The target is the NusG-like N-terminal domain-containing protein from Bacteroidota.

Target sequence: MPDRIIHMRGGAQFHETQNDFTKKAWHVFYLRPRNERIATRLISNHGYEVFCPAIPKSRLWKNRQRKKIWFPLFPNYLFVFTYHHEIYTIRRISQVVNFVSFAGKPSTITEKEVDGIRKMLELGNVITVENQFSSGEHVRIVSGPLKGHEGILVKRQNKSRFGIRLKAISHSVFIDICQSDLEKLKKAH

Starting binder sequence: SVEAFVERLIALGKRGEINFQQAFSLLFEYFQENGLDTDSDEFRALIDRLHQKFVENAEEKARAAEQ

Backbone model:
Amino acid sequence: MPDRIIHMRGGAQFHETQNDFTKKAWHVFYLRPRNERIATRLISNHGYEVFCPAIPKSRLWKNRQRKKIWFPLFPNYLFVFTYHHEIYTIRRISQVVNFVSFAGKPSTITEKEVDGIRKMLELGNVITVENQFSSGEHVRIVSGPLKGHEGILVKRQNKSRFGIRLKAISHSVFIDICQSDLEKLKKAH
Amino acid sequence: SVEAFVERLIALGKRGEINFQQAFSLLFEYFQENGLDTDSDEFRALIDRLHQKFVENAEEKARAAEQ
Repeated sequence: MPDRIIHMRGGAQFHETQNDFTKKAWHVFYLRPRNERIATRLISNHGYEVFCPAIPKSRLWKNRQRKKIWFPLFPNYLFVFTYHHEIYTIRRISQVVNFVSFAGKPSTITEKEVDGIRKMLELGNVITVENQFSSGEHVRIVSGPLKGHEGILVKRQNKSRFGIRLKAISHSVFIDICQSDLEKLKKAH
Repeated sequence: SVEAFVERLIALGKRGEINFQQAFSLLFEYFQENGLDTDSDEFRALIDRLHQKFVENAEEKARAAEQ
């Protein structure tokens, strides 16, 4: 997407690469335990675009009453669509421990990854999250709401499941899939 | 010690016995139980290190499984 934001917004040294700081991205943050809702509300109220996906679960409550409780899909994580420089401001929020980094560089997730998770949530199928180390067939979705997404096909409990990997946090998100909606690919590069 | 505890969490993660969220919570509880500051740069650096190790382990497992 073209960026209309002034490229000189950062307070960095004169020789920083301006293109890297003029483009918004989905930055990744660690949160204190069980602070996902509070952090989402606080950061959103400061004008940031926040992504904290959650699924509803029925819990048996006192006196046999069932209640719908929203559980974060990725406990302790929050995603914010913002400029690189603003990650340091967000880090100062008390519920935020730090931004995620790898090899000294702040981590991001792609808009495609965010889109995939949003569409999985909209489908209403059972979603599971795994720290997945197992191999599976590399596939592309060719029909349906997830069309164009690539990932891993695995067999679990007599069902085909399609997985999207969030490399920045080493999590995989799986959903039931029909084999007729996918095509196999060669191994990922 | 803190370092010994962190190395134990990393080892458990490499064996697949805990995930990052569990390791995070255990380190957070360790700091609280020992009166250590969870707002410190030290805590922040240890969480960064844990996360990096869990990501590396997942990537190594994925590469090995692809054959």

All structures and binding effects here are computed rather than measured, and they may be mistaken.

How does Phe20Pro alter the interaction between the starting binder and the target?

The predicted interaction is diminished. Phe20, in the binder's second helix, lies against the target's Tyr30 and Tyr77, whereas proline touches Asn131 instead. The binder's Phe24 also loses target Val97, although its His51 gains a hydrogen bond to the backbone of target Ala168. The lost packing may contribute, as may proline's rigid backbone. The starting design remains the reference, meaning the best design so far, on which each variant is built.

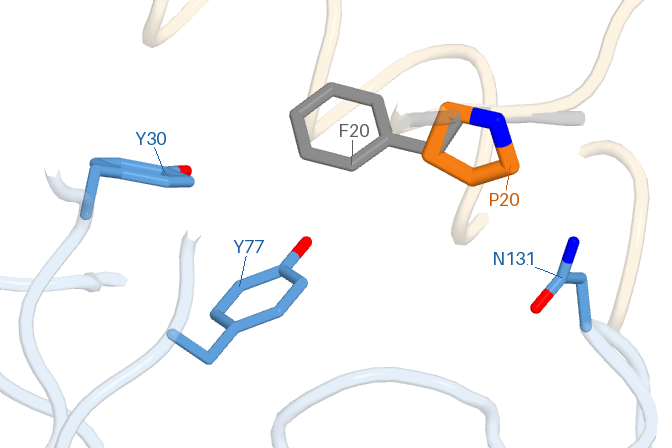
Phe20Pro is shown near target Tyr30, Tyr77 and Asn131, with the old side chain gray, the new one orange and target residues blue. Each close-up shows one of several predicted models, with close polar atoms joined by dashes; a bond that most other predictions lack is treated as absent in the text.

Does Gln21Ser give the binder better affinity than the reference has?

Yes, better predicted affinity. Gln21, also in the second helix, packs against target Pro75 and hydrogen-bonds to its backbone and to His171. Serine trades these contacts for a hydrogen bond to the target's loop residue Asn76. Elsewhere, binder Phe24 exchanges target Tyr30 for Leu31, binder Ala58 meets target Gln132, and binder Glu66 forms a salt bridge with target Arg165. A shorter polar side chain may let the helix settle more comfortably against this loop. Ser21 joins the reference.

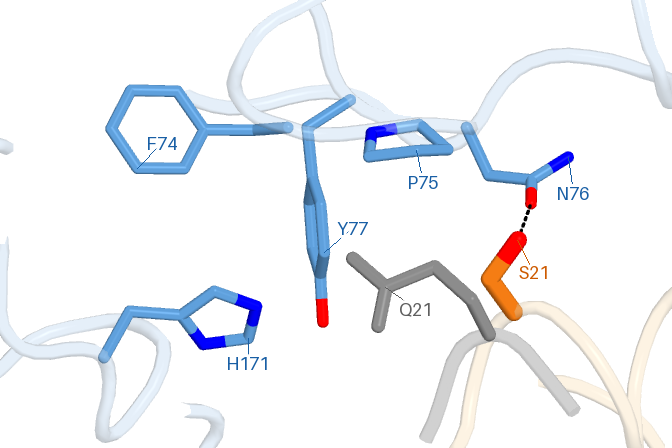
Gln21Ser is shown with target Pro75, Asn76 and His171.

Can you tell whether Phe20Ala+Phe24His+His51Tyr improves or worsens binding?

It improves predicted binding, and the pose shifts. Ala20 only grazes target Tyr77. His24 keeps just Asn76 of the target residues that Phe24 covered, giving up Leu31, Pro33 and Val97. In the binder's third helix, Tyr51 lacks histidine's hydrogen bonds to target Tyr30 and Tyr77 but still packs against both.

Binder Asn19 gains hydrogen bonds to target Asn131 and the Ser170 backbone, and the backbone of binder Ser21 bonds to target Asn76. Meanwhile, binder Phe28 and Thr38 lose target Arg32, and binder Phe43 loses target Val97. Smaller side chains on the second helix may permit a better overall fit, but no single substitution can be credited. All three are carried forward.

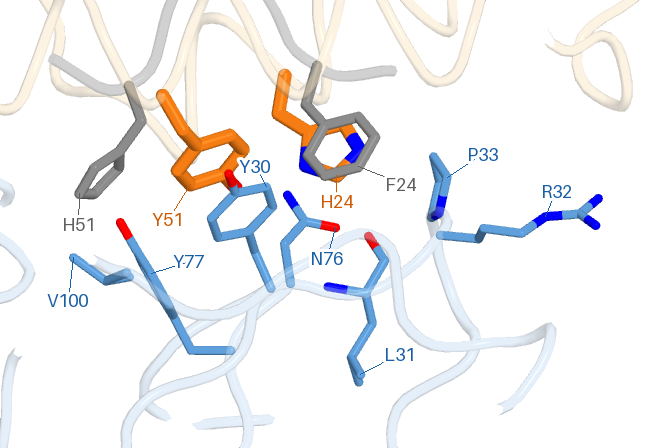
His51Tyr and Phe24His are shown with target Tyr30, Pro33, Asn76 and Tyr77.

Is the Ser25Asn variant an improvement over the reference?

Yes, it is a predicted improvement. Both serine and asparagine hydrogen-bond from the second helix to target Asn76. The amide might offer better geometry, but the contacts do not explain the gain. Indeed, binder Asn19, Gln22 and His24 lose contacts with target Ser170, Asn131 and Asn76, respectively. Asn25 is kept.

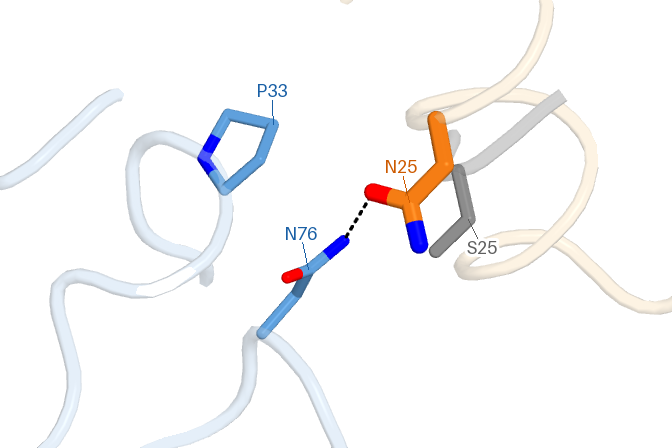
Ser25Asn is shown with target Pro33 and Asn76.

What does Val55Ala+Glu59Lys+Glu66Tyr do to the strength of the complex?

It greatly weakens the modelled complex, leaving no reliable pose. All three positions lie in the third helix. In the reference, Val55 and Glu59 pack against target Phe102, Glu59 forms a salt bridge with target Lys167, and Glu66 merely brushes target His189. Alanine offers less nonpolar surface, and lysine would bring a positive charge toward Lys167. Either could hurt, but their effects cannot be separated from that of Tyr66. The reference stands.

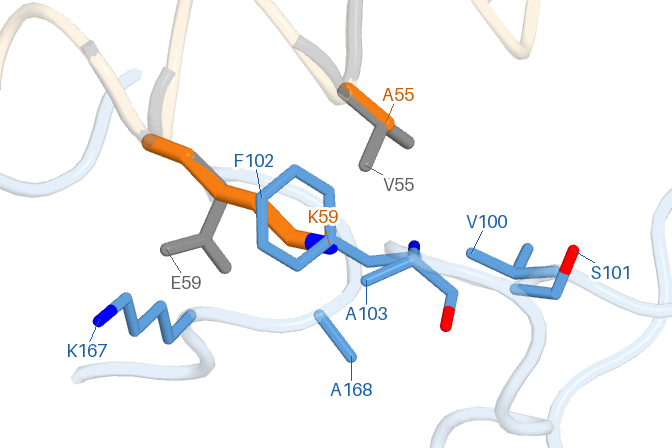
Val55Ala and Glu59Lys are laid onto the earlier design's pose, near target Phe102 and Lys167.

How does Phe28Pro+Tyr51Leu alter the interaction with the target?

The predicted interaction is sharply diminished, and the binder cannot be placed with confidence. In the reference, Phe28 rests on target Pro33, and Tyr51 on target Tyr30 and Tyr77. The variant removes both rings and puts proline, which cannot donate a backbone hydrogen bond, into the second helix. Both packing and helix shape may suffer. Neither substitution is kept.

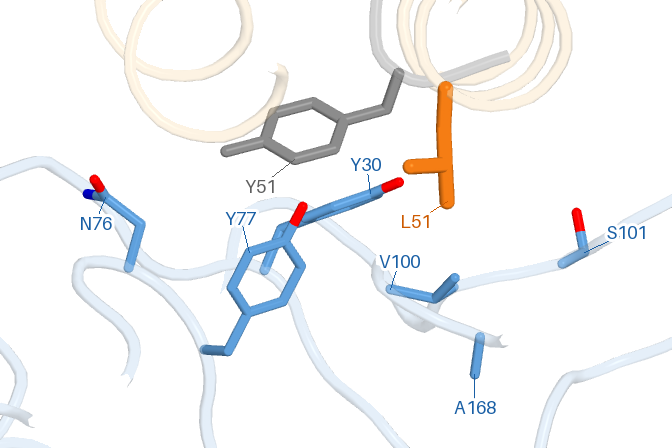
Tyr51Leu is shown with target Tyr30, Asn76 and Tyr77.

Does Asp39Tyr+Gln52Glu give better affinity than the reference has?

No, far poorer predicted affinity, with no dependable pose. Asp39, in the loop between the binder's second and third helices, forms a salt bridge with target Arg32, which neutral tyrosine cannot reproduce. Gln52, in the third helix, has only a faint contact with target Ser101. Losing the salt bridge is the more obvious explanation, though the new charge at position 52 could also matter. The reference is unchanged.

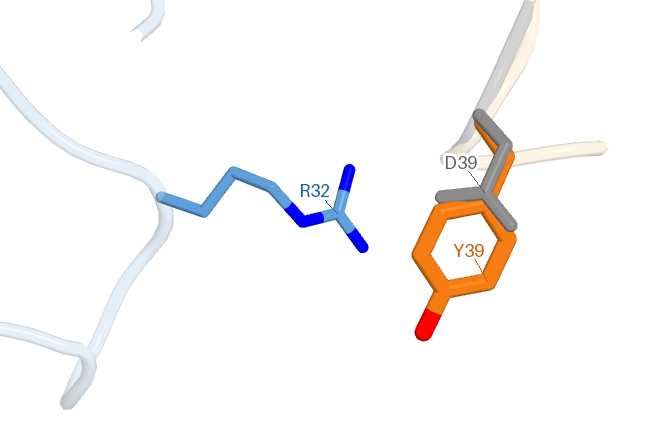
Asp39Tyr is laid onto the earlier design's pose beside target Arg32.

Does Val55Phe improve or worsen binding?

It worsens predicted binding considerably. Binder Val55 packs against target Phe102, while phenylalanine contacts Val100 and Ile169 instead. The new partners are hydrophobic too, so matching polarity is apparently not enough. The ring may be too bulky to sit where valine does. Since alanine here was also part of a much poorer variant, a medium-sized side chain looks the safest choice, and Val55 stays.

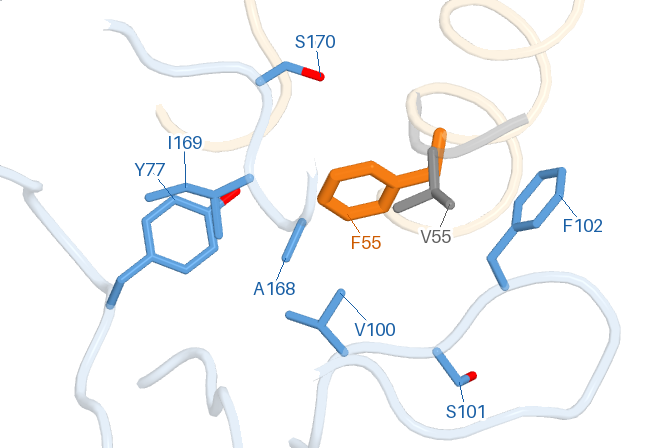
Val55Phe is shown with target Val100, Phe102 and Ile169.

Is the Ala20Glu variant an improvement over the reference?

No, it is predicted to be a large step backward, and no convincing pose emerges. Binder Ala20 makes little contact, but it sits beside target Tyr77, at a site where phenylalanine once packed against both Tyr77 and Tyr30. Glutamate may force a charge into this aromatic patch, where shedding water would be costly. Ala20 is retained.

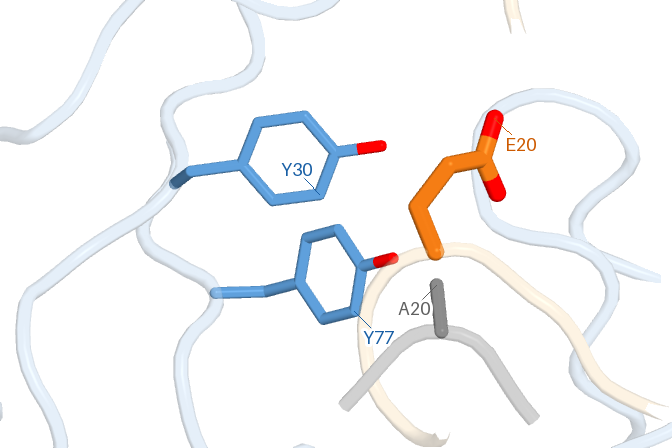
Ala20Glu is shown near target Tyr30 and Tyr77.

What does Ala20Gly+Arg44His+Glu59Arg do to the strength of the complex?

It weakens the predicted complex severely, and the pose becomes uncertain. Glycine removes the binder's methyl group beside target Tyr77 and may loosen the second helix. Arg44, in the third helix, packs against target Val97 and hydrogen-bonds to its backbone, which the shorter histidine may not reach. Arginine at position 59 reverses the charge facing target Lys167. Both variants with a positive residue there fare badly, which suggests repulsion, although neither tests it alone. None of these substitutions is kept.

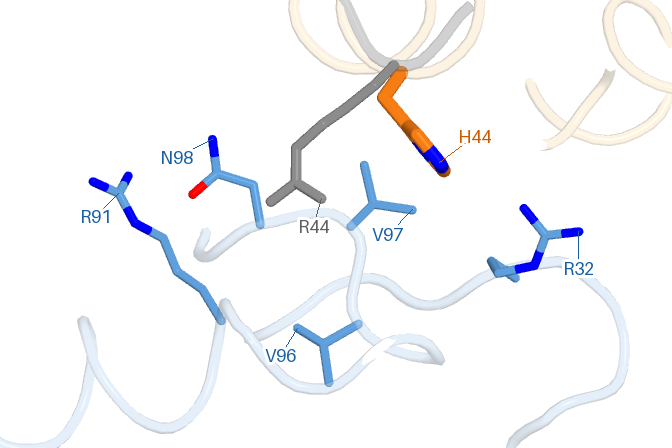
Arg44His is laid onto the earlier design's pose, near target Arg91, Val97 and Asn98.

How does Phe43Tyr+Ala62Tyr alter the interaction with the target?

The predicted interaction is enhanced. Both positions are in the third helix. Position 43 makes no consistent target contact with either ring. Ala62 scarcely reaches target Lys167, but Tyr62 packs against Phe133, Arg165 and Lys167. An aromatic ring suits both a neighbouring phenylalanine and the long hydrocarbon stretches of these basic side chains.

Binder Lys61 and Ala65 also come to rest on target Phe133, and binder Thr38 regains its hydrogen bond to target Arg32, while binder Asn19 loses one to target Asn131. The contacts point to Tyr62 as the likelier cause, but it is not tested alone. Both tyrosines enter the reference.

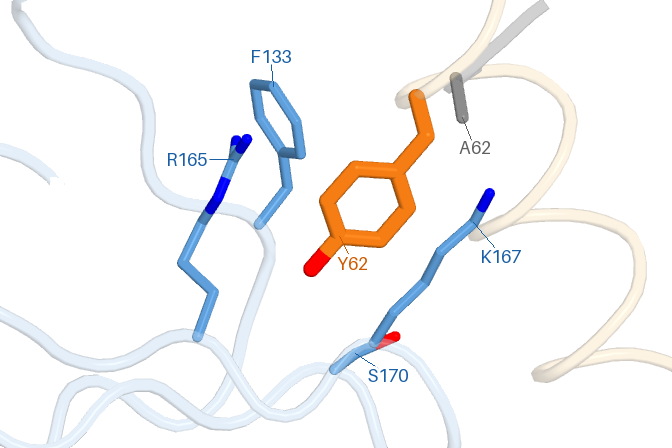
Ala62Tyr is shown with target Phe133, Arg165 and Lys167.

Does Gln52Asn give better affinity than the reference has?

No, about equal predicted affinity. Either amide at this binder position makes only glancing contact with target Ser101, so shortening the side chain probably costs and gains little. The reference keeps Gln52.

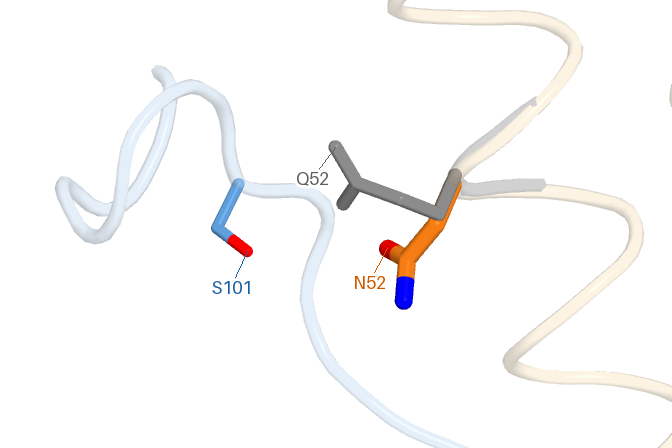
Gln52Asn is shown beside target Ser101.

Can you tell whether Thr38Leu+Ile47Phe+Asp48Glu improves or worsens binding?

It makes predicted binding much worse, with no trustworthy pose. The binder's loop residue Thr38 hydrogen-bonds to target Arg32 through both backbone and side chain, and leucine lacks the hydroxyl. In the third helix, Ile47 packs against target Tyr30 and Val97, while Asp48 hydrogen-bonds to target Tyr30 and Asn98. Phenylalanine could crowd the site, and glutamate, despite keeping the charge, could overshoot its partners. Their separate effects are unknown, and all three are discarded.

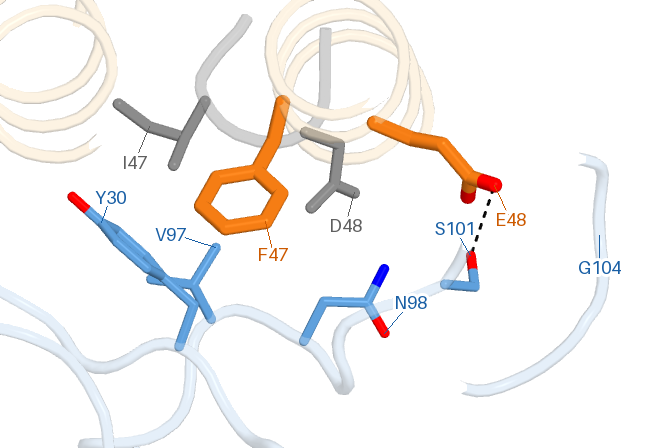
Ile47Phe and Asp48Glu are shown with target Tyr30, Val97 and Asn98.

Is the variant with Tyr51Leu alone an improvement over the reference?

No, it is a major step backward in the prediction. Leucine still touches target Tyr30 but loses Tyr77. Binder Ser21 also loses its backbone hydrogen bond and packing with target Asn76, and binder Lys61 leaves target Phe133. New contacts from binder Asn25 to target Pro33 and binder Glu56 to target Phe102 do not compensate.

Histidine and tyrosine each reach both target tyrosines, so a flat ring seems to span this site better than leucine does. This substitution may also have been enough to spoil the earlier variant with Phe28Pro. Tyr51 stays.

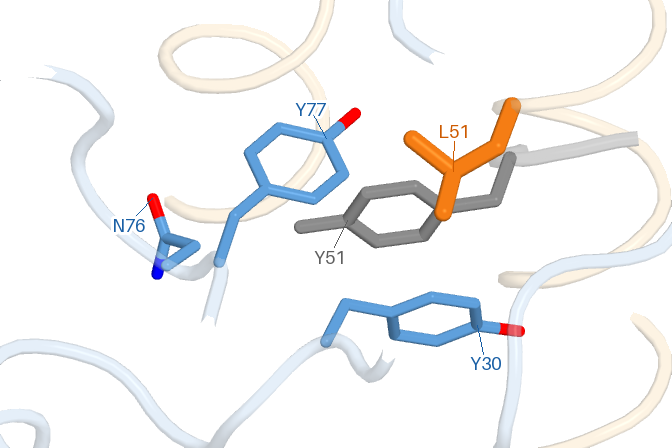
Tyr51Leu is shown with target Tyr30, Asn76 and Tyr77.

What does Gly16His+Asp48His do to the strength of the complex?

It weakens the computed complex markedly, and the pose moves. Gly16, in the loop before the binder's second helix, makes a backbone hydrogen bond to target Gln132, whereas His16 has no lasting target contact. His48 keeps the hydrogen bond to target Tyr30 but loses Asn98. Binder Lys61 and Ala65 also come away from target Phe133. The loop may need glycine's backbone freedom, or position 48 may need aspartate's compact carboxylate, and this pairing cannot distinguish the two. Neither substitution is kept.

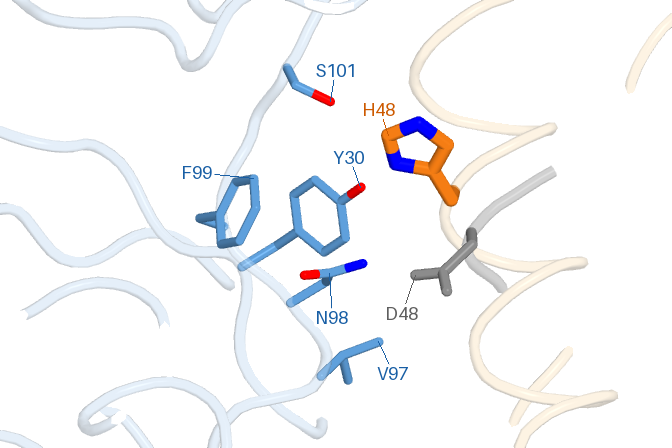
Asp48His is shown with target Tyr30, Val97 and Asn98.

The best design overall carries Phe20Ala+Gln21Ser+Phe24His+Ser25Asn+Phe43Tyr+His51Tyr+Ala62Tyr. It is predicted to bind far better than the starting design, and its interface is modelled with confidence.

Final binder sequence: SVEAFVERLIALGKRGEINASQAHNLLFEYFQENGLDTDSDEYRALIDRLYQKFVENAEEKYRAAEQ

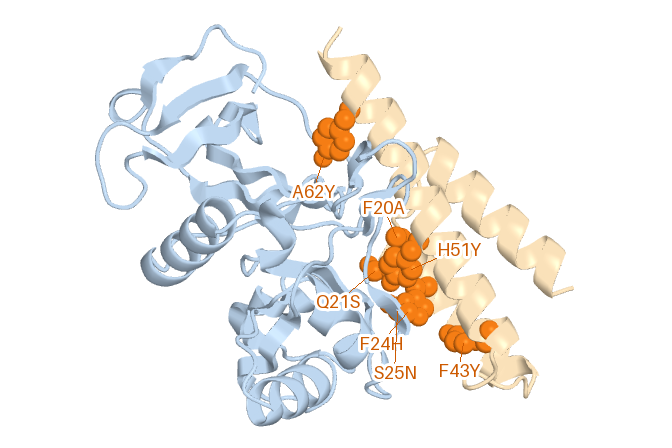
The whole final complex is shown with the target pale blue, the binder pale orange and the side chains that differ from the start as orange spheres.

Against this target, the predictions favor a binder with an aromatic ring at position 51 spanning target Tyr30 and Tyr77, a compact hydrophobic residue at 55 against Phe102, and small polar residues at 21 and 25 facing Asn76. Alanine at 20 and histidine at 24 fit this arrangement, and tyrosine at 62 extends it over target Phe133, Arg165 and Lys167, though each is tested only alongside other substitutions.

Combined variants also suggest preserving the binder's Thr38 and Asp39 for target Arg32, Arg44 for the Val97 backbone, Ile47 for Tyr30 and Val97, and Asp48 for Tyr30 and Asn98. The same holds for binder Glu59 opposite target Lys167, Phe28 on target Pro33, and Gly16 near target Gln132. Binder position 52 accepts either amide. The predictions most clearly disfavor proline or glutamate at binder position 20, leucine at 51 and phenylalanine at 55, and more tentatively a positive charge at 59.